Student: One glutamine in a helix of the target is touched by both chains of this antibody Fv. The target is a DUF2642 domain-containing protein from Paenibacillus.

Its sequence: MNLMDRLAQHVKHEVMLQAEGFASEAGMLQKVGKRFIRVSDQYFVPHTLHEIVLLNGPRKQGAASVSLRTTYGGSFSAELVKVGTDFAEVVVSREAARTKQWVLIPLARVISIEETG

The starting antibody: VH: DVQLQESGPSLVKPSQTLSLTCSVTGDSITDDYWSWIRKFPGNRLEYMGFVDDDDDTEYNPSLKSRISITRDTSKNQYYLDLNSVTTEDTATYYCANYYLEYWGQGTLVTVSA VL: DIVLTQSPATLSVTPGNSVSLSCRASQSIDDNLHWYQQKSHESPRLLIKYADELESGIPSRFSGSGSGTDFTLSINSVETEDFGMYFCQQKIGLISTFGGGTKLEIK

This is the structural model for those sequences.
């Protein structure tokens, strides 16, 4: 499964997008093309993003605690859900609340994944 | 309550174009994706393709040269055209949404001389 | 090209007994496996999403399990209304595929 396939499973659901100097509000994923997505009537190239937050619906929890080292934000702890052909899917507990986020990270933004527990 | 209803001919001759309409009531088709699926004799299901909210389409590669899915949002309808049919295209045809949560009742189309 | 193989092709059961239906994928599809029921003269009805998530309005006697290549639909205490066809479906990308189906019939 590649990143675009994973995003196709979230058509008509909300996402948030993050990149260098950019963080979107929650917006509906309207379209998944071959190399682009449309979110709230704007086009994005998913592989240029840092993170794509999946806002709708729970998935099964990841099986492994990991330390994820990224090109854009150093290292952080996460639960690894899966590694696709070109992305990682993780669950991350974010600051500011007890909120867990489901996050897709293009592998171009991932330096290493190390199991910690 | 979203409802889908297929309509069109029940008999089509070989080499002709099979044309079906899906009429949707209870919601607008404008902002959603809409699919066609068929069931052959012997109960095999085949996903045929969809039209998205921007009139772009994705088709099953097995049908790519013969299939067209279009829509008319002013009539709240979408359509299947399948060209150059043979007796192997005899099936029950269903319309459904992208996630296959809402299905029409199906319409049997027989391809016979 | 992902092929789904359902077994058995036909399963005969006395109401009140429990059954399991198998779906095997030709390659790993993680949890991207969905189950549908089709009774005689009806359209398909979604039962289970993502291998084990019960669709709203579906009786709790239905359950799903599996990941990767091997998936199971279980019906605990089959009722007379459960007889019909059962299909598995995979949807990794934009175009999905279906298994060949299992016919559940009264013994």
């Amino acid at each position: 499964m590649n990143l675009m396939d994973r995003l196709a499973q979230h058509v008509k659901h909300e996402v948030m997008l993050q990149a260098e100097g950019f963080a979107s509000e929650a917006g509906m994923l309207q379209k998944v093309g071959k190399r682009f997505i449309r979110v709230s009537d704007q086009y994005f190239v998913p592989h240029t993003l840092h993170e794509i937050v999946l806002l709708n619906g729970p998935r099964k929890q990841g099986a492994a605690s990991v330390s994820l080292r990224t090109t854009y934000g150093g290292s952080f702890s996460a639960e690894l859900v899966k590694v696709g052909t070109d992305f990682a899917e993780v669950v991350v507990s974010r600051e500011a609340a007890r909120t867990k986020q489901w996050v897709l990270i293009p592998l171009a933004r991932v330096i290493s994944i190390e199991e910690t527990g | 309550d979203v409802q889908l209803q297929e309509s069109g001919p029940s008999l089509v001759k070989p080499s002709q174009t099979l044309s079906l309409t899906c009429s949707v009531t209870g919601d607008s088709i404008t902002d959603d994706y809409w699919s066609w699926i068929r069931k052959f004799p012997g109960n095999r299901l085949e996903y045929m393709g969809f039209v998205d909210d921007d009139d772009d389409t994705e088709y099953n590669p097995s049908l790519k040269s013969r299939i067209s899915i279009t829509r008319d949002t002013s009539k709240n309808q979408y359509y299947l055209d399948l060209n150059s049919v043979t007796t192997e295209d005899t099936a029950t045809y269903y319309c459904a949404n992208y996630y296959l949560e809402y299905w029409g009742q199906g319409t049997l189309v027989t391809v016979s001389a | 090209d992902i092929v789904l193989t359902q077994s058995p092709a036909t399963l005969s059961v006395t109401p009140g007994n429990s059954v399991s239906l198998s779906c095997r994928a030709s390659q790993s599809i993680d949890d991207n496996l969905h189950w549908y029921q089709q009774k005689s003269h009806e359209s398909p009805r979604l039962l289970i999403k993502y291998a084990d998530e019960l669709e709203s309005g579906i009786p709790s006697r239905f359950s799903g399990s599996g990941s990767g290549t091997d998936f199971t639909l279980s019906i605990n205490s089959v009722e007379t209304e459960d007889f019909g066809m059962y299909f598995c479906q995979q949807k990794i990308g934009l175009i999905s595929t279906f298994g060949g189906g299992t016919k559940l019939e009264i013994k």

How does the antibody sit?

Tutor: The structures and binding outcomes here are computed estimates, and none has been measured. Numbering runs sequentially along each chain. That glutamine is the target's Gln9, and the third loops of both chains gather around it. Nearby, aspartates in heavy-chain CDR-H2 pair with the target's Lys31 and Arg38. We compare each step with the parent sequence, the best design so far.

Student: What does heavy-chain Tyr99→Leu do?

Tutor: This CDR-H3 tyrosine rests against the target's Gln9 and Val11 and hydrogen-bonds to the backbone of both. The mutation scores far below the parent sequence, with no reliable placement on the target. Leucine is hydrophobic, but probably cannot replace the ring and its hydroxyl.

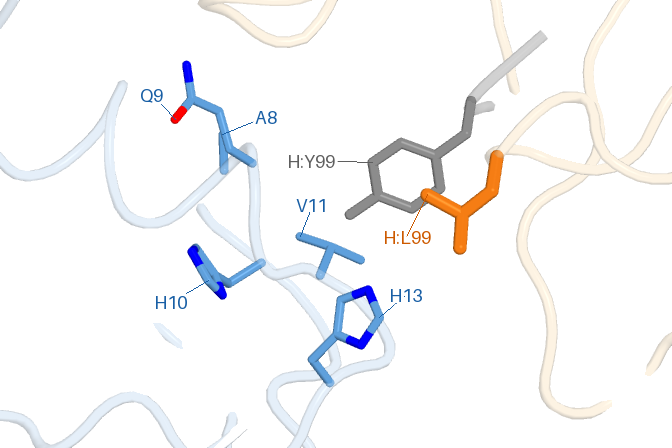
Heavy-chain Tyr99→Leu near the target's Gln9 and Val11, with the old side chain gray, the new one orange and target residues blue. Only one of the repeated predictions is pictured each time, with dashes for its possible hydrogen bonds; the text follows the consensus of the predictions, so the two can differ.

Student: And heavy-chain Tyr99→Asn?

Tutor: The same contacts with the target's Gln9 and Val11 are at stake. The modelled interaction gets much weaker, and the docking is uncertain. Asparagine can form hydrogen bonds, so polarity alone seems insufficient without tyrosine's reach and flat surface.

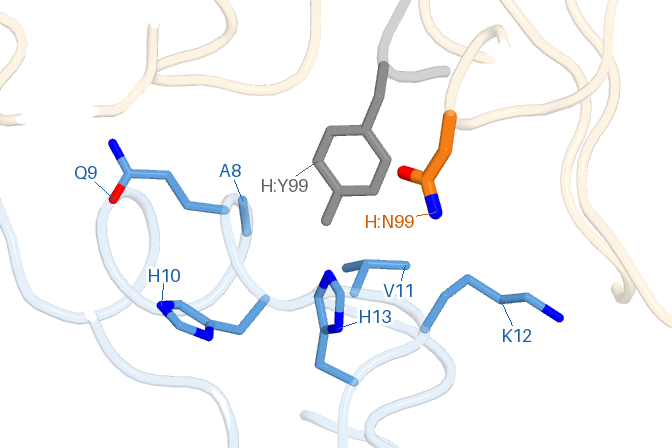
Heavy-chain Tyr99→Asn beside the target's Gln9, His10 and Val11.

Student: What about heavy-chain Tyr33→Phe with light-chain Ile92→Leu?

Tutor: Tyr33 lies against the target's Val11 and hydrogen-bonds to its Gln30 backbone, while Ile92 touches the target's Met1 and Asp5. The pair is predicted to be strongly deleterious and yields no trustworthy complex. Losing the hydroxyl could matter, but so could leucine's different branching.

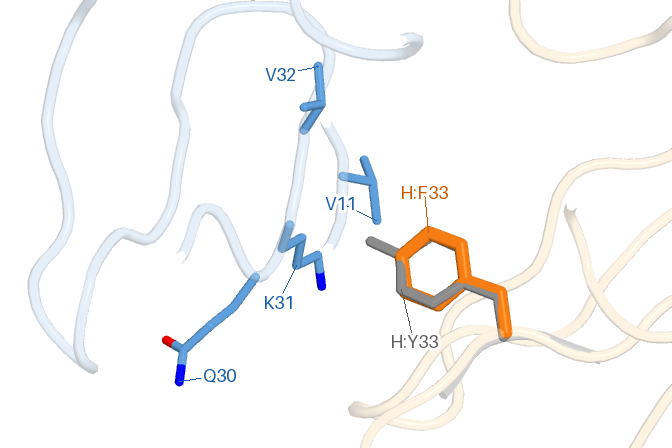
Heavy-chain Tyr33→Phe, overlaid on the parent pose, near the target's Val11 and Gln30.

Student: How does light-chain Asn32→Val fare?

Tutor: Asn32, in CDR-L1, hydrogen-bonds to the target's Gln9. This variant scores above the parent sequence and takes its place. Valine packs against that glutamine instead. Light-chain Asp31 gains a salt bridge to the target's Arg59, and light-chain Asp30 takes over from Ile92 in touching the target's Met1. A compact nonpolar contact may suit this spot better than a hydrogen bond that competes with water.

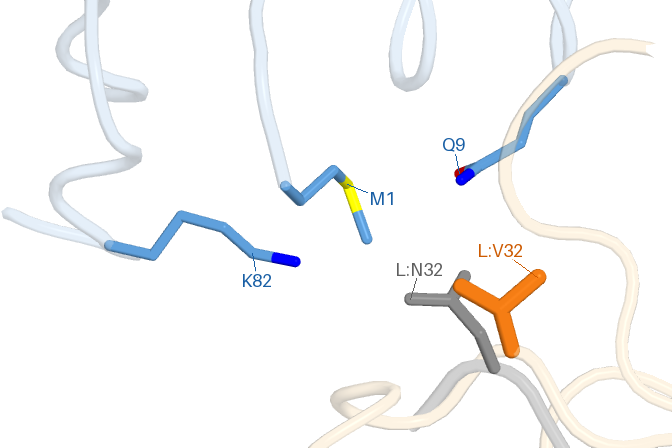
Light-chain Asn32→Val with the target's Met1, Gln9 and Lys82.

Student: With Val32 carried forward, what does light-chain Tyr50→Pro do?

Tutor: Tyr50, in CDR-L2, leans on the target's Arg59. The mutation is predicted to be harmful. Proline only grazes the target's Pro58, and the bridge from light-chain Asp31 to Arg59 disappears. The tyrosine ring likely gives the arginine a surface that proline cannot.

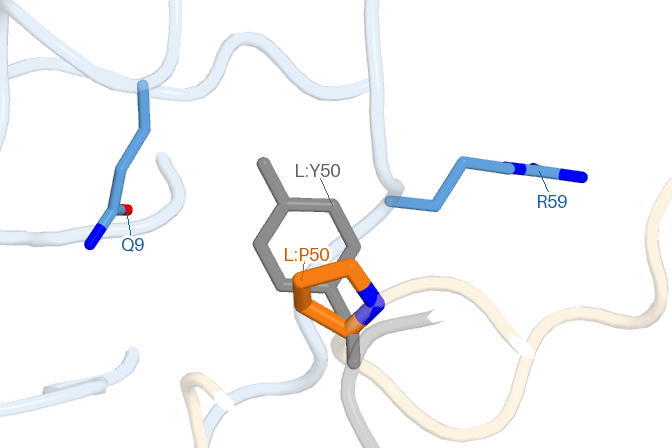
Light-chain Tyr50→Pro with the target's Gln9 and Arg59.

Student: And heavy-chain Asp54→Pro?

Tutor: Asp54 forms salt bridges with the target's Lys31 and Arg38. The modelled interaction gets far weaker. Proline makes no lasting contact, the antibody shifts, and heavy-chain Asp31 and Tyr33 lose their hold on the target's Lys12, Val11 and Gln30. Either the missing charge or proline's constraint on the loop could be responsible.

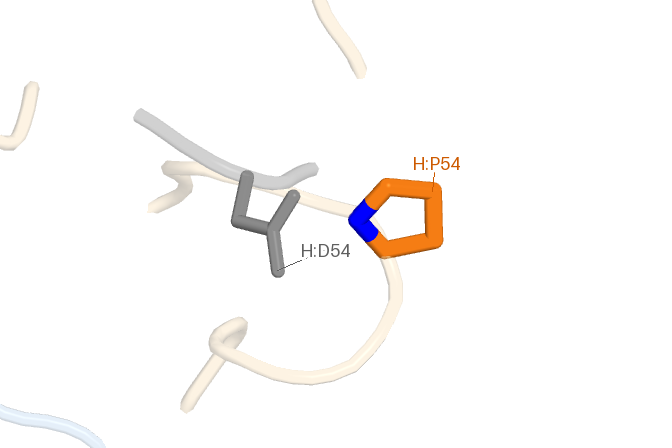
Heavy-chain Asp54→Pro, with the earlier antibody overlaid on the new pose and no target residue near enough to show.

Student: Suppose we combine heavy-chain Tyr33→Gln and light-chain Tyr50→Gln.

Tutor: The first tyrosine contacts the target's Val11 and Gln30, the second its Arg59. Together the mutations score below the parent sequence. Heavy-chain Gln33 keeps the bond to the Gln30 backbone but loses the packing on Val11. Light-chain Gln50 makes a backbone hydrogen bond with the target's Lys60, and light-chain Asp31 leaves Arg59 for the target's Lys82, replacing Asp30 there. Hydrogen bonds apparently do not make up for the lost rings, though we cannot divide the cost between them.

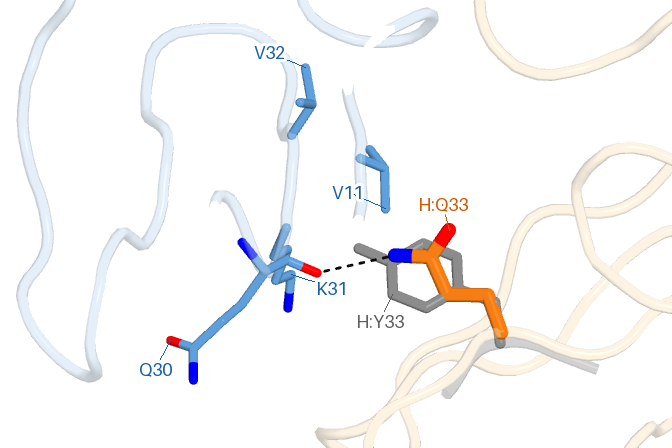
Heavy-chain Tyr33→Gln near the target's Val11, Gln30 and Lys31.

Student: What about heavy-chain Asp32→Glu with Tyr98→Val?

Tutor: Asp32 just brushes the target's Lys12. Tyr98 hydrogen-bonds to the target's Ala8 backbone and rests on its Val11. The combination is predicted to be very harmful, leaving no dependable pose. Tyr98 has more contacts to lose, which makes it the likelier cause, but neither mutation is tested alone.

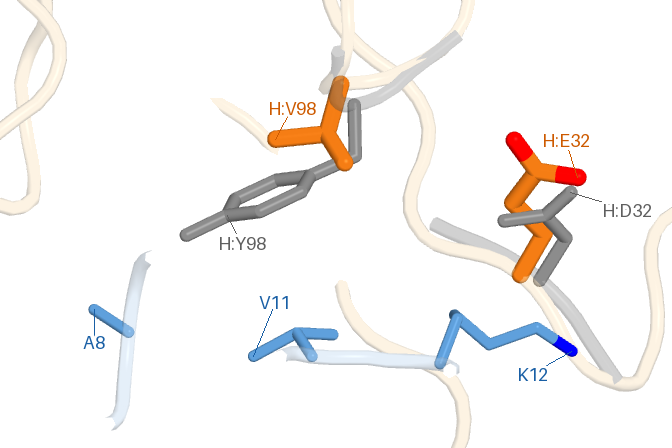
Heavy-chain Tyr98→Val and Asp32→Glu, overlaid on the parent pose, with the target's Ala8, Val11 and Lys12.

Student: And light-chain Gly93→Asp with Leu94→Tyr?

Tutor: In CDR-L3, Gly93 lightly touches the target's Asp5 and Ala8, and Leu94 sits against Ala8. This variant scores far below the parent sequence, and its position on the target is unresolved. Both mutations add bulk beside the helix, and the new aspartate might be repelled by Asp5.

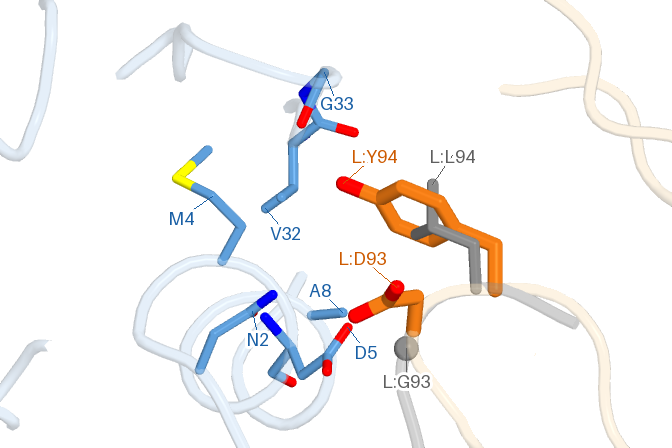
Light-chain Leu94→Tyr and Gly93→Asp, overlaid on the parent pose, near the target's Asp5, Ala8 and Val32.

Student: What does light-chain Leu94→Tyr do by itself?

Tutor: Now only the leucine against the target's Ala8 changes. The modelled interaction gets weaker, though less so than with the pair, which suggests Asp93 adds damage of its own. Tyrosine packs on the target's Val32 and hydrogen-bonds to its backbone, while heavy-chain Asp32 and Tyr33 settle against the target's Lys12. However, heavy-chain Tyr98 loses its bond to Ala8, so the rigid ring may disturb its neighbours.

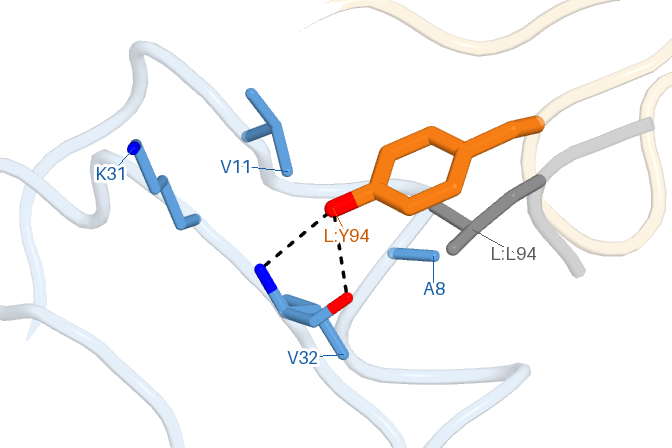
Light-chain Leu94→Tyr among the target's Ala8, Val11, Lys31 and Val32.

Student: How about light-chain Asp52→Ile with Leu94→Arg?

Tutor: Asp52 has only a glancing contact with the target's Lys60 in this parent, and Leu94 touches its Ala8. The pair is predicted to be neutral, so the parent sequence stays. Ile52 finds no stable contact. Arg94 spans the target's Ala8 and Val32 and hydrogen-bonds to the backbone of its Val32 and Gly33. Meanwhile, heavy-chain Asp56 and Tyr98 and light-chain Ile92 lose packing on the target's Lys31, Val11 and Asp5, respectively. The gains and losses may cancel.

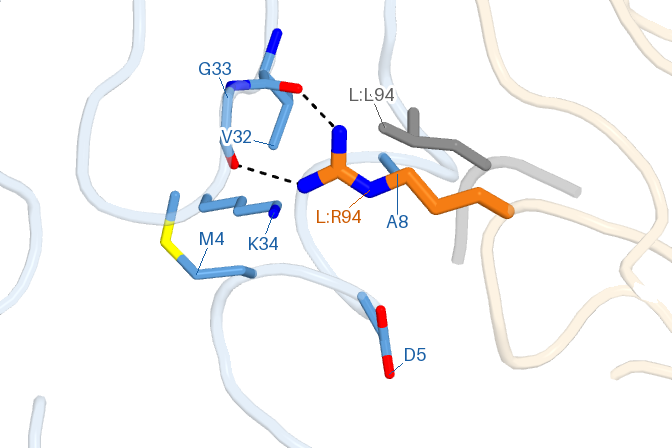
Light-chain Leu94→Arg near the target's Ala8, Val32 and Gly33.

Student: And light-chain Glu53→Gln with Leu94→Met?

Tutor: Glu53 skims the target's Arg59, and Leu94 again starts against its Ala8. The combination is predicted to be beneficial and becomes the parent sequence. Met94 packs on the target's Val32, while Gln53 holds no consistent contact. Light-chain Tyr50 moves from Arg59 to the target's Pro58, and light-chain Asp31 gives up its Arg59 bridge. A flexible chain may reach Val32 more comfortably than a ring, but the gain belongs to the pair.

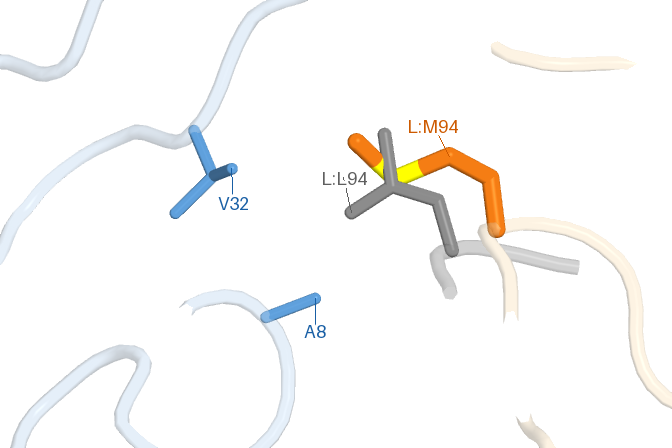
Light-chain Leu94→Met with the target's Ala8 and Val32.

Student: From there, what about heavy-chain Asp32→Tyr with light-chain Tyr50→Leu?

Tutor: Asp32 is at the fringe of the target's Lys12, and Tyr50 now lies against its Gln9 and Pro58. The modelled interaction gets much weaker, with no convincing arrangement of the partners. Removing the light-chain ring may cost packing, or the new heavy-chain ring may crowd its loop.

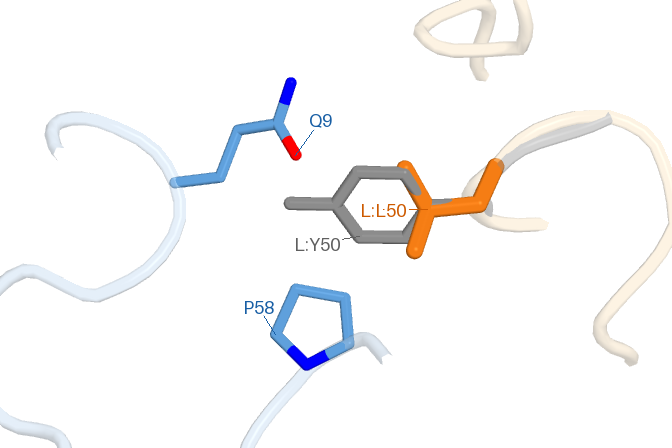
Light-chain Tyr50→Leu, overlaid on the parent pose, with the target's Gln9 and Pro58.

Student: And heavy-chain Asp31→Ser with Tyr99→Lys?

Tutor: Asp31 makes a backbone hydrogen bond with the target's Lys12. Tyr99 still bonds to the backbone of the target's Gln9 and Val11, and packs on Gln9. The pair is predicted to be severely deleterious, and no credible pose emerges. Lysine has length but no ring, which fits the earlier losses at this position, although Ser31 may contribute.

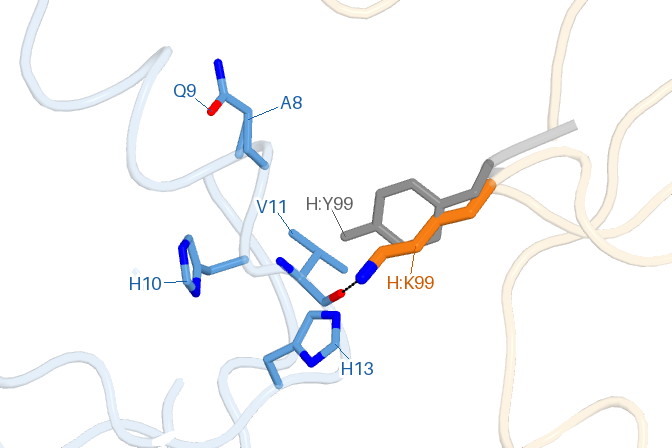
Heavy-chain Tyr99→Lys near the target's Gln9, His10 and Val11.

Student: What does heavy-chain Tyr99→Thr do?

Tutor: It replaces that same tyrosine at the target's Gln9 and Val11. The variant scores far below the parent sequence and cannot be placed with confidence. Threonine has a hydroxyl, but probably holds it too close to the loop to reach the target's backbone.

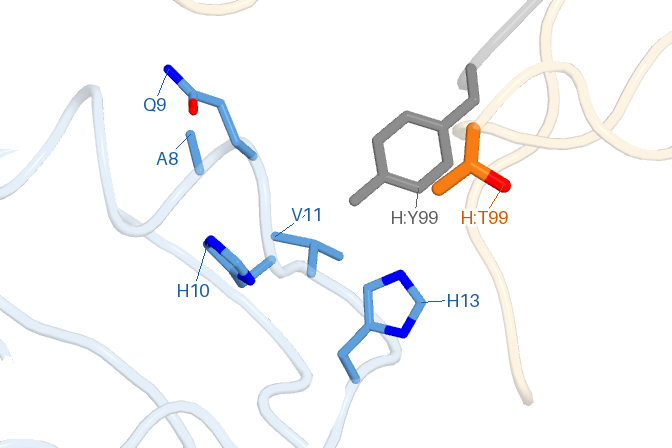
Heavy-chain Tyr99→Thr beside the target's Ala8, Gln9 and Val11.

Student: Which design comes out best overall?

Tutor: The one with light-chain Asn32→Val, Glu53→Gln and Leu94→Met. It scores far above the start, with moderate confidence in its predicted interface.

Its sequence: VH: DVQLQESGPSLVKPSQTLSLTCSVTGDSITDDYWSWIRKFPGNRLEYMGFVDDDDDTEYNPSLKSRISITRDTSKNQYYLDLNSVTTEDTATYYCANYYLEYWGQGTLVTVSA VL: DIVLTQSPATLSVTPGNSVSLSCRASQSIDDVLHWYQQKSHESPRLLIKYADQLESGIPSRFSGSGSGTDFTLSINSVETEDFGMYFCQQKIGMISTFGGGTKLEIK

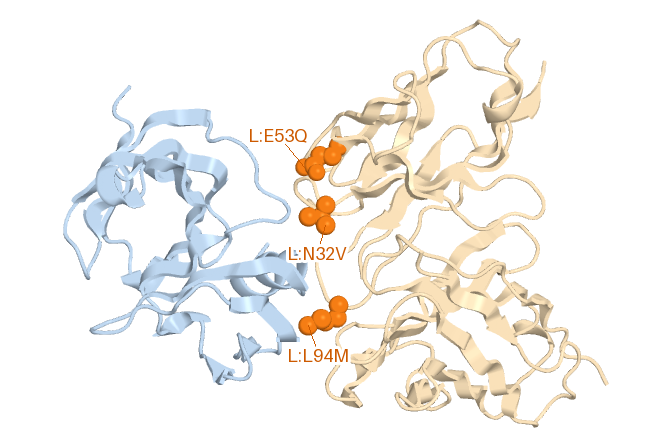
The final complex, with the target pale blue, the antibody pale orange and the mutated side chains as orange spheres.

Student: So what does this target want from a binder?

Tutor: The predictions favor tyrosines that combine packing with hydrogen bonds to the target's backbone. Heavy-chain Tyr99, at the target's Gln9 and Val11, is the clearest case. Heavy-chain Tyr33 and Tyr98 look similar, though they change only in pairs. The models also favor keeping the CDR-H2 aspartates facing the target's Lys31 and Arg38.

On the light chain, they favor a small nonpolar residue at 32, tyrosine at 50 against the target's Gln9 and Pro58, and methionine at 94 reaching its Val32, at least alongside Gln53. They disfavor replacing the interface tyrosines, proline at heavy-chain 54 or light-chain 50, and tyrosine at light-chain 94, especially with aspartate at 93.